# Side-chain swaps in a nanobody against a putative endonuclease

The target is a putative endonuclease from Erwiniaceae.

Target sequence: MSQHWQLYLIQTAAGSLYTGITTDVTRRLGQHEQGRGARALRGKGPLTLVYACAAGDRAQASVMEYQVKQLTRQRKLQLVAEQPTRLEAWLSSAD

Starting nanobody, numbered sequentially along the chain: EVQLVESGGGLVQPGRSLTLSCAASGFTVSSYVMGWYRQAPGKQRELVAAIILGSTYYADSVKGRFTISRDNAKNSIYLQMNSLRPEDTALYYCAAIGSYFDRTIYWGQGTQVTVSS

A model of the two together, with the target as the first chain:
Amino acid sequence: MSQHWQLYLIQTAAGSLYTGITTDVTRRLGQHEQGRGARALRGKGPLTLVYACAAGDRAQASVMEYQVKQLTRQRKLQLVAEQPTRLEAWLSSAD
Amino acid sequence: EVQLVESGGGLVQPGRSLTLSCAASGFTVSSYVMGWYRQAPGKQRELVAAIILGSTYYADSVKGRFTISRDNAKNSIYLQMNSLRPEDTALYYCAAIGSYFDRTIYWGQGTQVTVSS
Repeated sequence: MSQHWQLYLIQTAAGSLYTGITTDVTRRLGQHEQGRGARALRGKGPLTLVYACAAGDRAQASVMEYQVKQLTRQRKLQLVAEQPTRLEAWLSSAD
Repeated sequence: EVQLVESGGGLVQPGRSLTLSCAASGFTVSSYVMGWYRQAPGKQRELVAAIILGSTYYADSVKGRFTISRDNAKNSIYLQMNSLRPEDTALYYCAAIGSYFDRTIYWGQGTQVTVSS
């Protein structure tokens, strides 16, 4: 039973923000840095983890991933700066 | 052990400028999300500006007037506030947030900025 999904954001060297979900953020970041992860992140290092939170099961994490990917850059930067512990609540209370 | 000390607040006339400083100790400012918050009387504390490693954030109300910066050698951040307005009157706080496993927010004591004729 996979209730250990996490949502995370990575900042690239150029400052771009990438949103993902995984069951192991440390392993996934390593894959991205080795060029074995997301195609969008290849050659974009160094990569820095700037946000992570528990995201429940895969279905819940997938909904949250979609919601975060739809945010503007301004809103993603605000998310990273505020570091909410309850991402769903933060997304729902957003202006 | 973690300490944030703000300075630079004061009373200024509308249209003038002020520079706030925040000296940090107990951690390295380049390793944290660093920000300036403000709280006006009767209002909720709001994020004004932040440095997120290599990116910056500004609230819409201050874009083009305020600039956040970081000096790693002095372990400090700054807020340059230009074209000040009465609505910028607030207690300004420096804040540090651990990046991904520690979401504790460390706050300074605050420095008062008052914009009035």

Every structure and outcome here comes from computed predictions, and none from measurement.

1. The first mutant swaps S to T at position 55, in the nanobody's CDR2, and performs about as well in silico as the starting design, which remains the incumbent. S55 hydrogen-bonds to target Q11 and R73. Threonine also has a hydroxyl and keeps the bond to Q11, but trades the one to R73 for contact with target L77. The loss and the gain may cancel, or both may be minor.

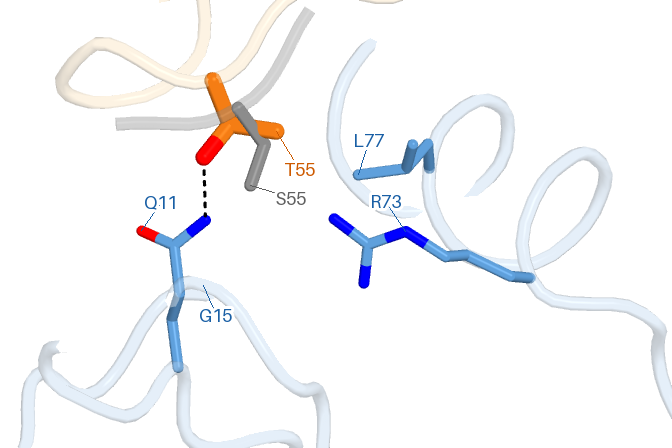
S to T at position 55, with the old side chain in gray, the new one in orange, and target Q11, G15, R73 and L77 in blue. Each close-up shows one of several predicted models, with close polar atoms joined by dashes; some don't hold up in repeat predictions, and the text doesn't count them.

2. Swapping Y to S at position 57, also in CDR2, is predicted to be very harmful. The tyrosine lies against Q74, L77 and Q78 on a target helix, whereas the serine mutant cannot be placed on the target with confidence. Serine keeps a hydroxyl but lacks the ring and its reach, which suggests that the broad aromatic surface helps anchor the nanobody.

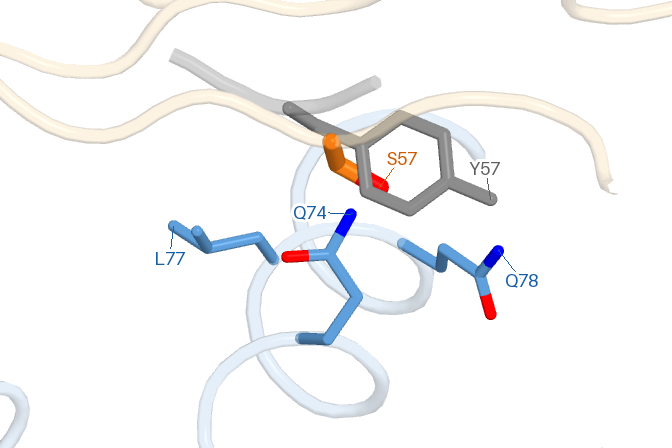
Y to S at position 57, beside target Q74, L77 and Q78.

3. With T to D at position 56 in CDR2, the mutant underperforms the incumbent in silico. Either residue only grazes target L77. Elsewhere, binder D60 gains a hydrogen bond to target Q74, binder Y100 gains one to target Q6 along with contact with A52, and binder R103 loses its packing against target Q83. These scattered changes do not explain the decline.

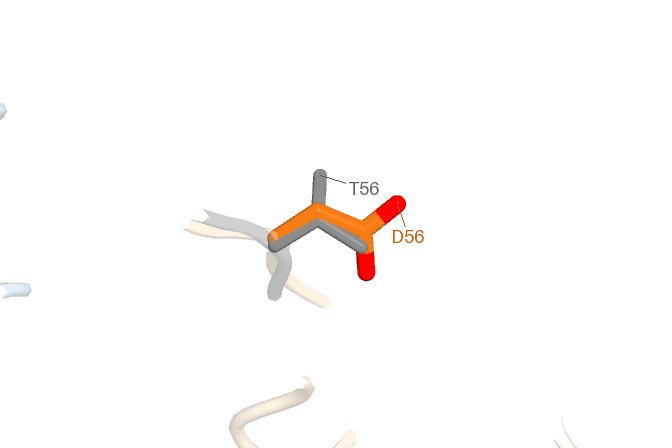
T to D at position 56, with no target residue close enough to be drawn.

4. Changing G to S at position 98, in CDR3, is predicted to be harmless but brings no benefit. Neither residue makes lasting contact with the target, so the added hydroxyl seems to have nothing to work with. The incumbent keeps its glycine.

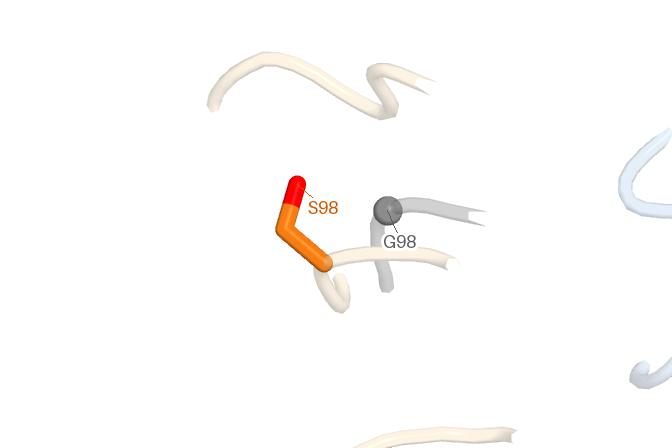
G to S at position 98, with no target residue near enough to show.

5. The swap of I to K at position 97, in CDR3, outperforms the incumbent by a wide margin in silico and is carried forward. Isoleucine touches only target Q83. Lysine keeps that contact, also lies against target E82, and hydrogen-bonds to the E82 backbone. Its long chain ends in a charged amine, which probably suits the exposed carbonyl oxygen where a target helix gives way to a loop. Binder Y100 also gains a hydrogen bond to target Q6 and contact with A52, while binder R103 stops packing against target Q83. Those same shifts occur in the weaker-ranked mutant 3, so the lysine's own contacts are the likelier cause.

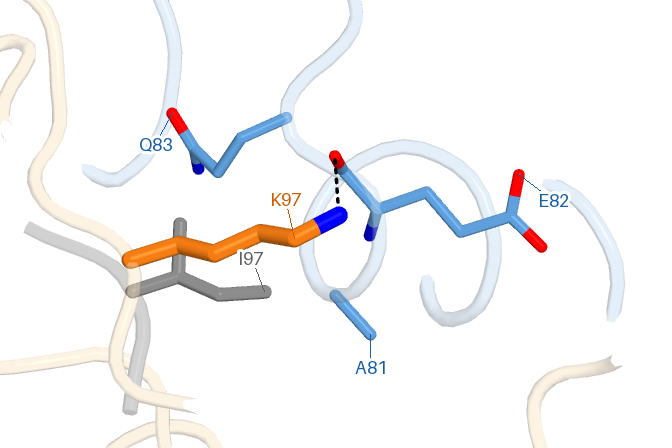
I to K at position 97, beside target A81, E82 and Q83.

6. Y to S at position 57 returns, now alongside K97, and again underperforms badly in silico. Without the ring resting on target Q74, L77 and Q78, the modelled complex has no reliable arrangement. The improvement in CDR3 apparently cannot make up for losing this support in CDR2.

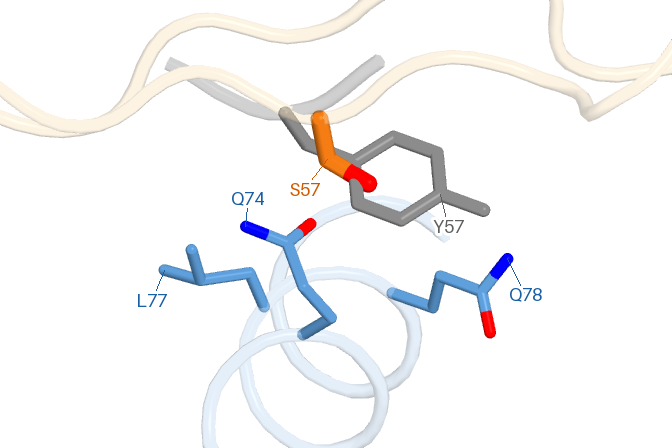
Y to S at position 57, shown with target Q74, L77 and Q78.

7. A swap of K to D at position 97 is predicted to do great harm. Aspartate still touches target Q83 but loses both the packing and the backbone hydrogen bond at E82, and binder Y100 loses its bond to target Q6. A short, negatively charged side chain cannot donate a hydrogen bond to a carbonyl, and it may also be repelled by the acidic E82. K97 stays.

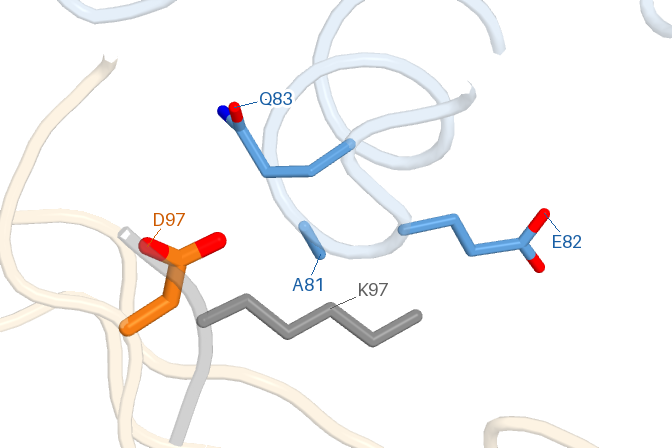
K to D at position 97, beside target A81, E82 and Q83.

8. Swapping Y to G at position 100, in CDR3, is predicted to be helpful, and this mutant becomes the incumbent. The tyrosine hydrogen-bonds to target Q6 and rests on L49 and A52, while glycine only skims the target strand from L49 to A52 and nearby Q83. Its neighbors, however, move into contact: binder S99 meets target V50, and binder F101 meets target Q6 and V25. Removing the bulky ring and freeing the backbone plausibly lets the whole loop settle better. A residue with good contacts of its own can still be holding its neighbors back.

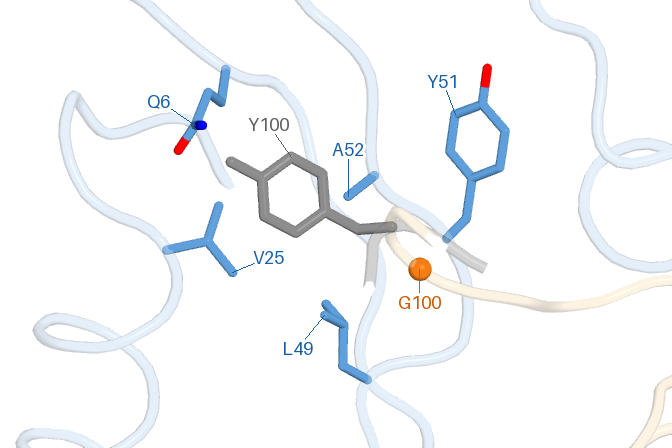
Y to G at position 100, among target Q6, V25, L49, Y51 and A52.

9. The mutant with S to E at position 99, in CDR3, falls far short of the incumbent in silico. Serine sits against target V50, but glutamate loses that contact and merely brushes target L49. A likely reason is that a carboxylate is costly to strip of water, and these hydrophobic residues offer it no compensating charge.

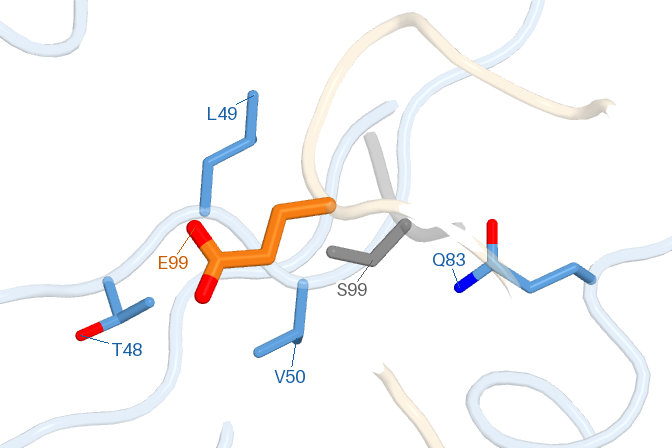
S to E at position 99, near target T48, L49, V50 and Q83.

10. Exchanging S to T at position 99 is predicted to be neutral, so the incumbent stands. Threonine contacts target V50 just as serine does, while binder L53 loses contact with target Q11. The extra methyl group seems to be tolerated but too small an addition to matter.

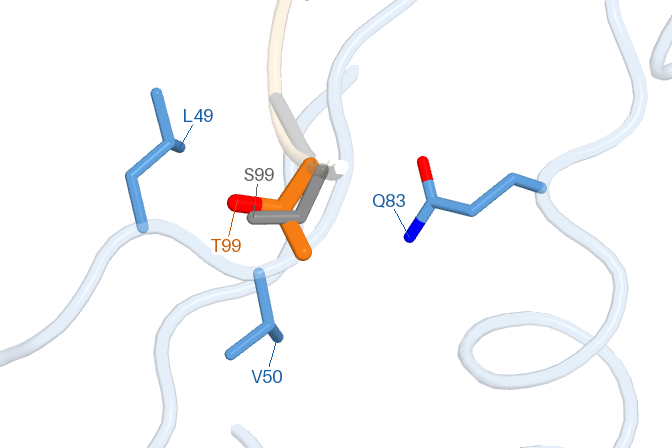
S to T at position 99, near target L49, V50 and Q83.

11. G to A at position 100 underperforms in silico. Alanine presses against target L49, V50 and Y51, which glycine hardly reaches. Binder F101 gains contact with target L49 but loses Q6, and binder R103 picks up target T85. The added packing does not make a better design, perhaps because even a methyl group disturbs how the loop lies along the strand.

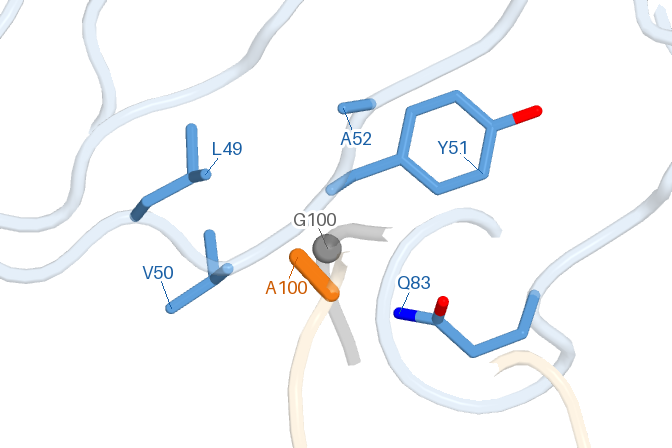
G to A at position 100, beside target L49, V50, Y51, A52 and Q83.

12. In CDR2, G to L at position 54 is predicted to be harmless, with no gain that would displace the incumbent. Glycine makes only glancing contact with target Q11. Leucine lies against target Q11 and A13, and its backbone hydrogen-bonds to Q11. The contacts do not explain why these additions bring no benefit.

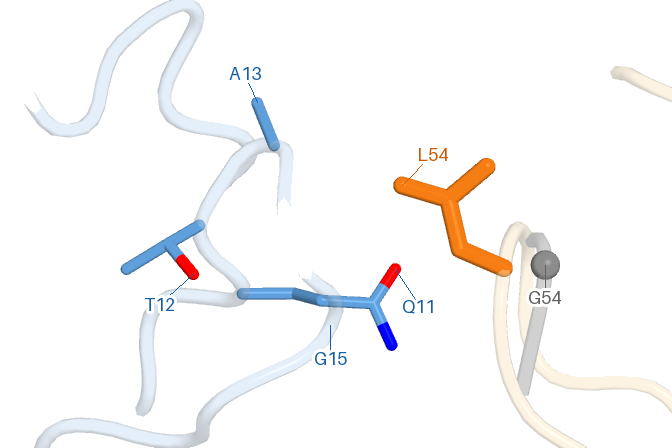
G to L at position 54, beside target Q11, T12, A13 and G15.

13. The swap of Y to P at position 57 is predicted to be severely harmful. In the incumbent, the tyrosine covers target Q74, L77 and Q78 and also hydrogen-bonds to Q78, whereas proline reaches only L77. Elsewhere, binder S55 gains contact with target L77, binder F101 trades target Q6 for L49, and binder R103 bonds to the backbone of target P84. As with serine at position 57, lost coverage of the helix is the probable cause, and proline's rigid backbone may add to the cost.

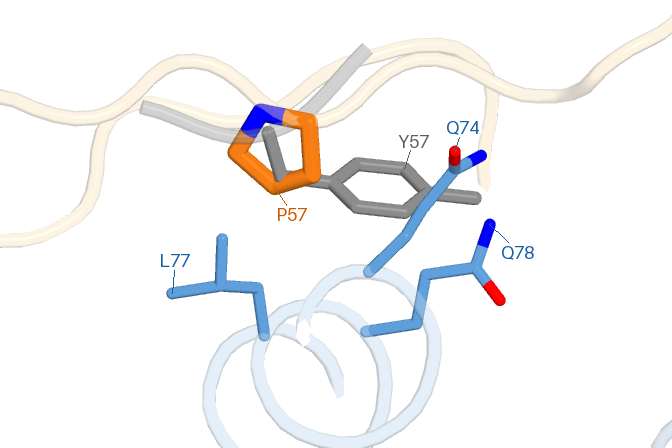
Y to P at position 57, beside target Q74, L77 and Q78.

14. With G to V at position 100, the mutant underperforms the incumbent in silico. Like alanine, valine turns glycine's faint contacts with target L49, V50 and Y51 into firm ones. Binder K97 and R103 gain hydrogen bonds to the backbones of target A81 and P84, respectively. However, binder S99 leaves target V50, and binder F101 gives up target Q6 and A52 for L49. Again, a side chain at position 100 appears to push its neighbors out of place.

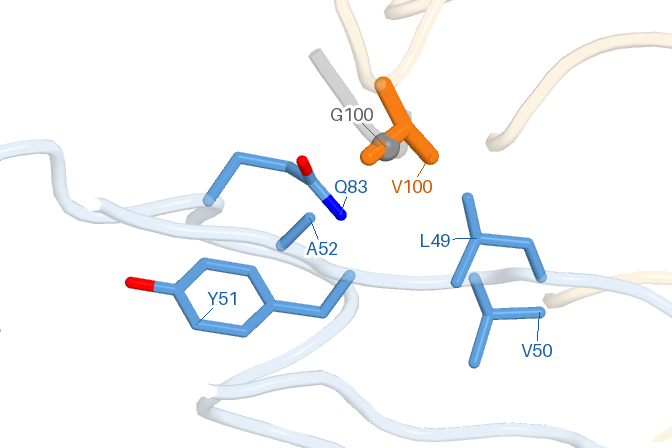
G to V at position 100, beside target L49, V50, Y51, A52 and Q83.

15. Changing S to L at position 99 outperforms the incumbent in silico, and the mutant takes its place. Leucine contacts target V50, as serine does, but offers a larger nonpolar surface. Next door, binder G100 now forms backbone-to-backbone hydrogen bonds with target V50 and A52, much as neighboring strands pair in a sheet. Binder R103 gains a hydrogen bond to target Q83, while binder S55 loses its bond to target R73. A better hydrophobic match may seat the loop closely enough for this pairing, which would also fit the neutral result for threonine and the poor one for glutamate.

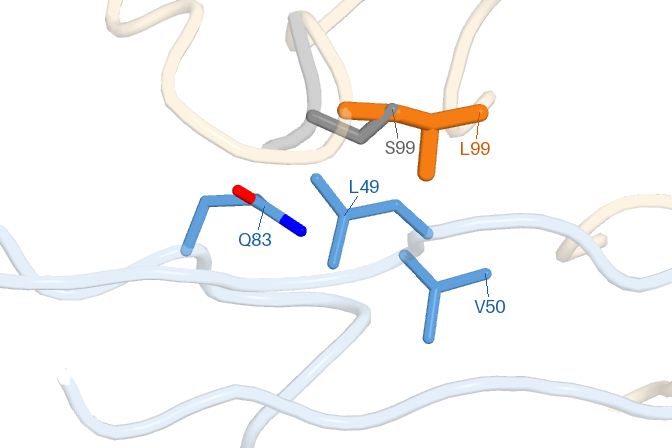
S to L at position 99, near target L49, V50 and Q83.

16. G to D at position 100 is predicted to be highly harmful. The backbone bonds to target V50 and A52 disappear, leaving aspartate with just a faint touch on target Q83, and binder F101 loses contact with target V25. Aspartate probably combines the crowding suspected for other side chains here with a charge that is hard to bury.

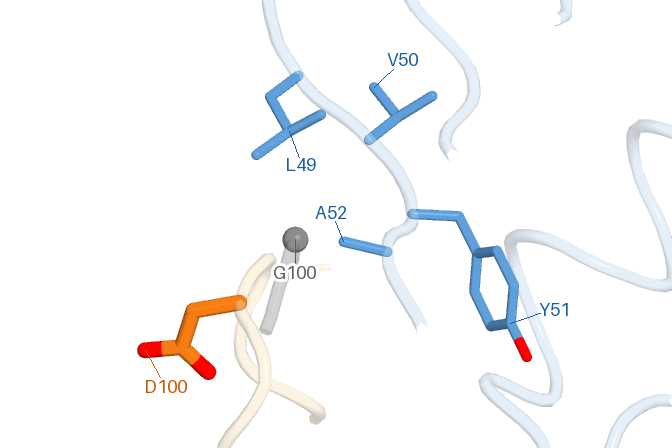
G to D at position 100, beside target L49, V50, Y51 and A52.

17. Swapping F to W at position 101, in CDR3, makes no real difference in silico, and the incumbent keeps F101. Both rings nestle against target Q6, V25, A52 and C53. The site seems to have room for a larger aromatic group without rewarding it.

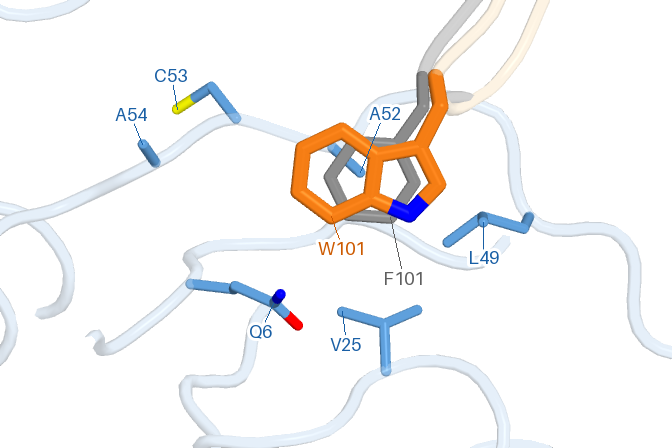
F to W at position 101, among target Q6, V25, L49, A52, C53 and A54.

18. The mutant with S to G at position 55 underperforms in silico, so serine stays. Glycine has no hydroxyl to hydrogen-bond to target Q11 and scarcely meets that residue. Binder K63, in the framework, also loses its bond to target Q74. Since threonine keeps the Q11 bond and is tolerated, a small hydroxyl side chain seems to be what this position needs.

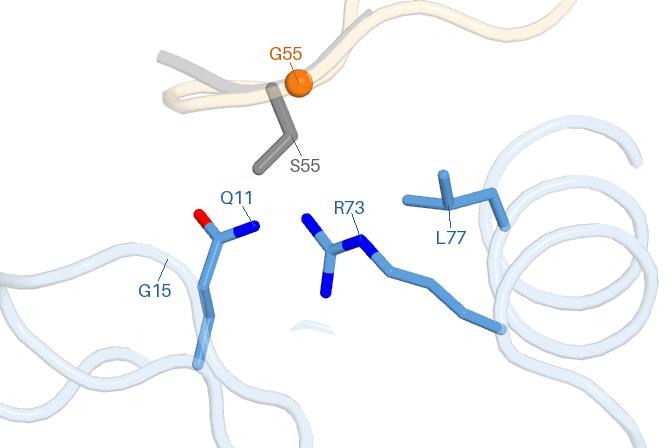
S to G at position 55, beside target Q11, G15, R73 and L77.

The best design overall is mutant 15, which carries I to K at position 97, S to L at position 99 and Y to G at position 100. It far outperforms the starting design in silico, and its interface is predicted with confidence.

Final sequence: EVQLVESGGGLVQPGRSLTLSCAASGFTVSSYVMGWYRQAPGKQRELVAAIILGSTYYADSVKGRFTISRDNAKNSIYLQMNSLRPEDTALYYCAAKGLGFDRTIYWGQGTQVTVSS

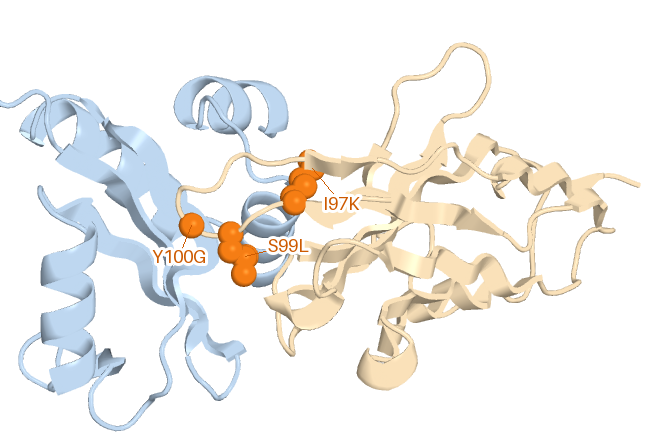
The whole final complex, with the target in pale blue, the binder in pale orange, and the side chains that differ from the start as orange spheres.

Against this target, the predictions favor a binder that holds the helix from R73 to E82 with CDR2 and the strand from T48 to C53 with CDR3. In CDR2, they favor the broad ring of Y57 across target Q74, L77 and Q78, and serine or threonine at position 55 to bond with target Q11. Binder V33, I52, L53, Y58, K63 and R103 also contact the target in the final model, but no swap tests their preferences.

In CDR3, the predictions favor a long, positively charged hydrogen-bond donor at position 97 for the backbone of target E82, and a hydrophobic leucine at position 99 against target V50. Glycine does best at position 100, where its backbone pairs with target V50 and A52. Position 101 accepts phenylalanine or tryptophan against target Q6, V25, A52 and C53.

The swaps predicted to cost most are those that put serine or proline at position 57, or an acidic residue at position 97, 99 or 100. Aspartate at position 56 and glycine at position 55 are also disfavored, as is every side chain tried at position 100, even those that add contacts of their own.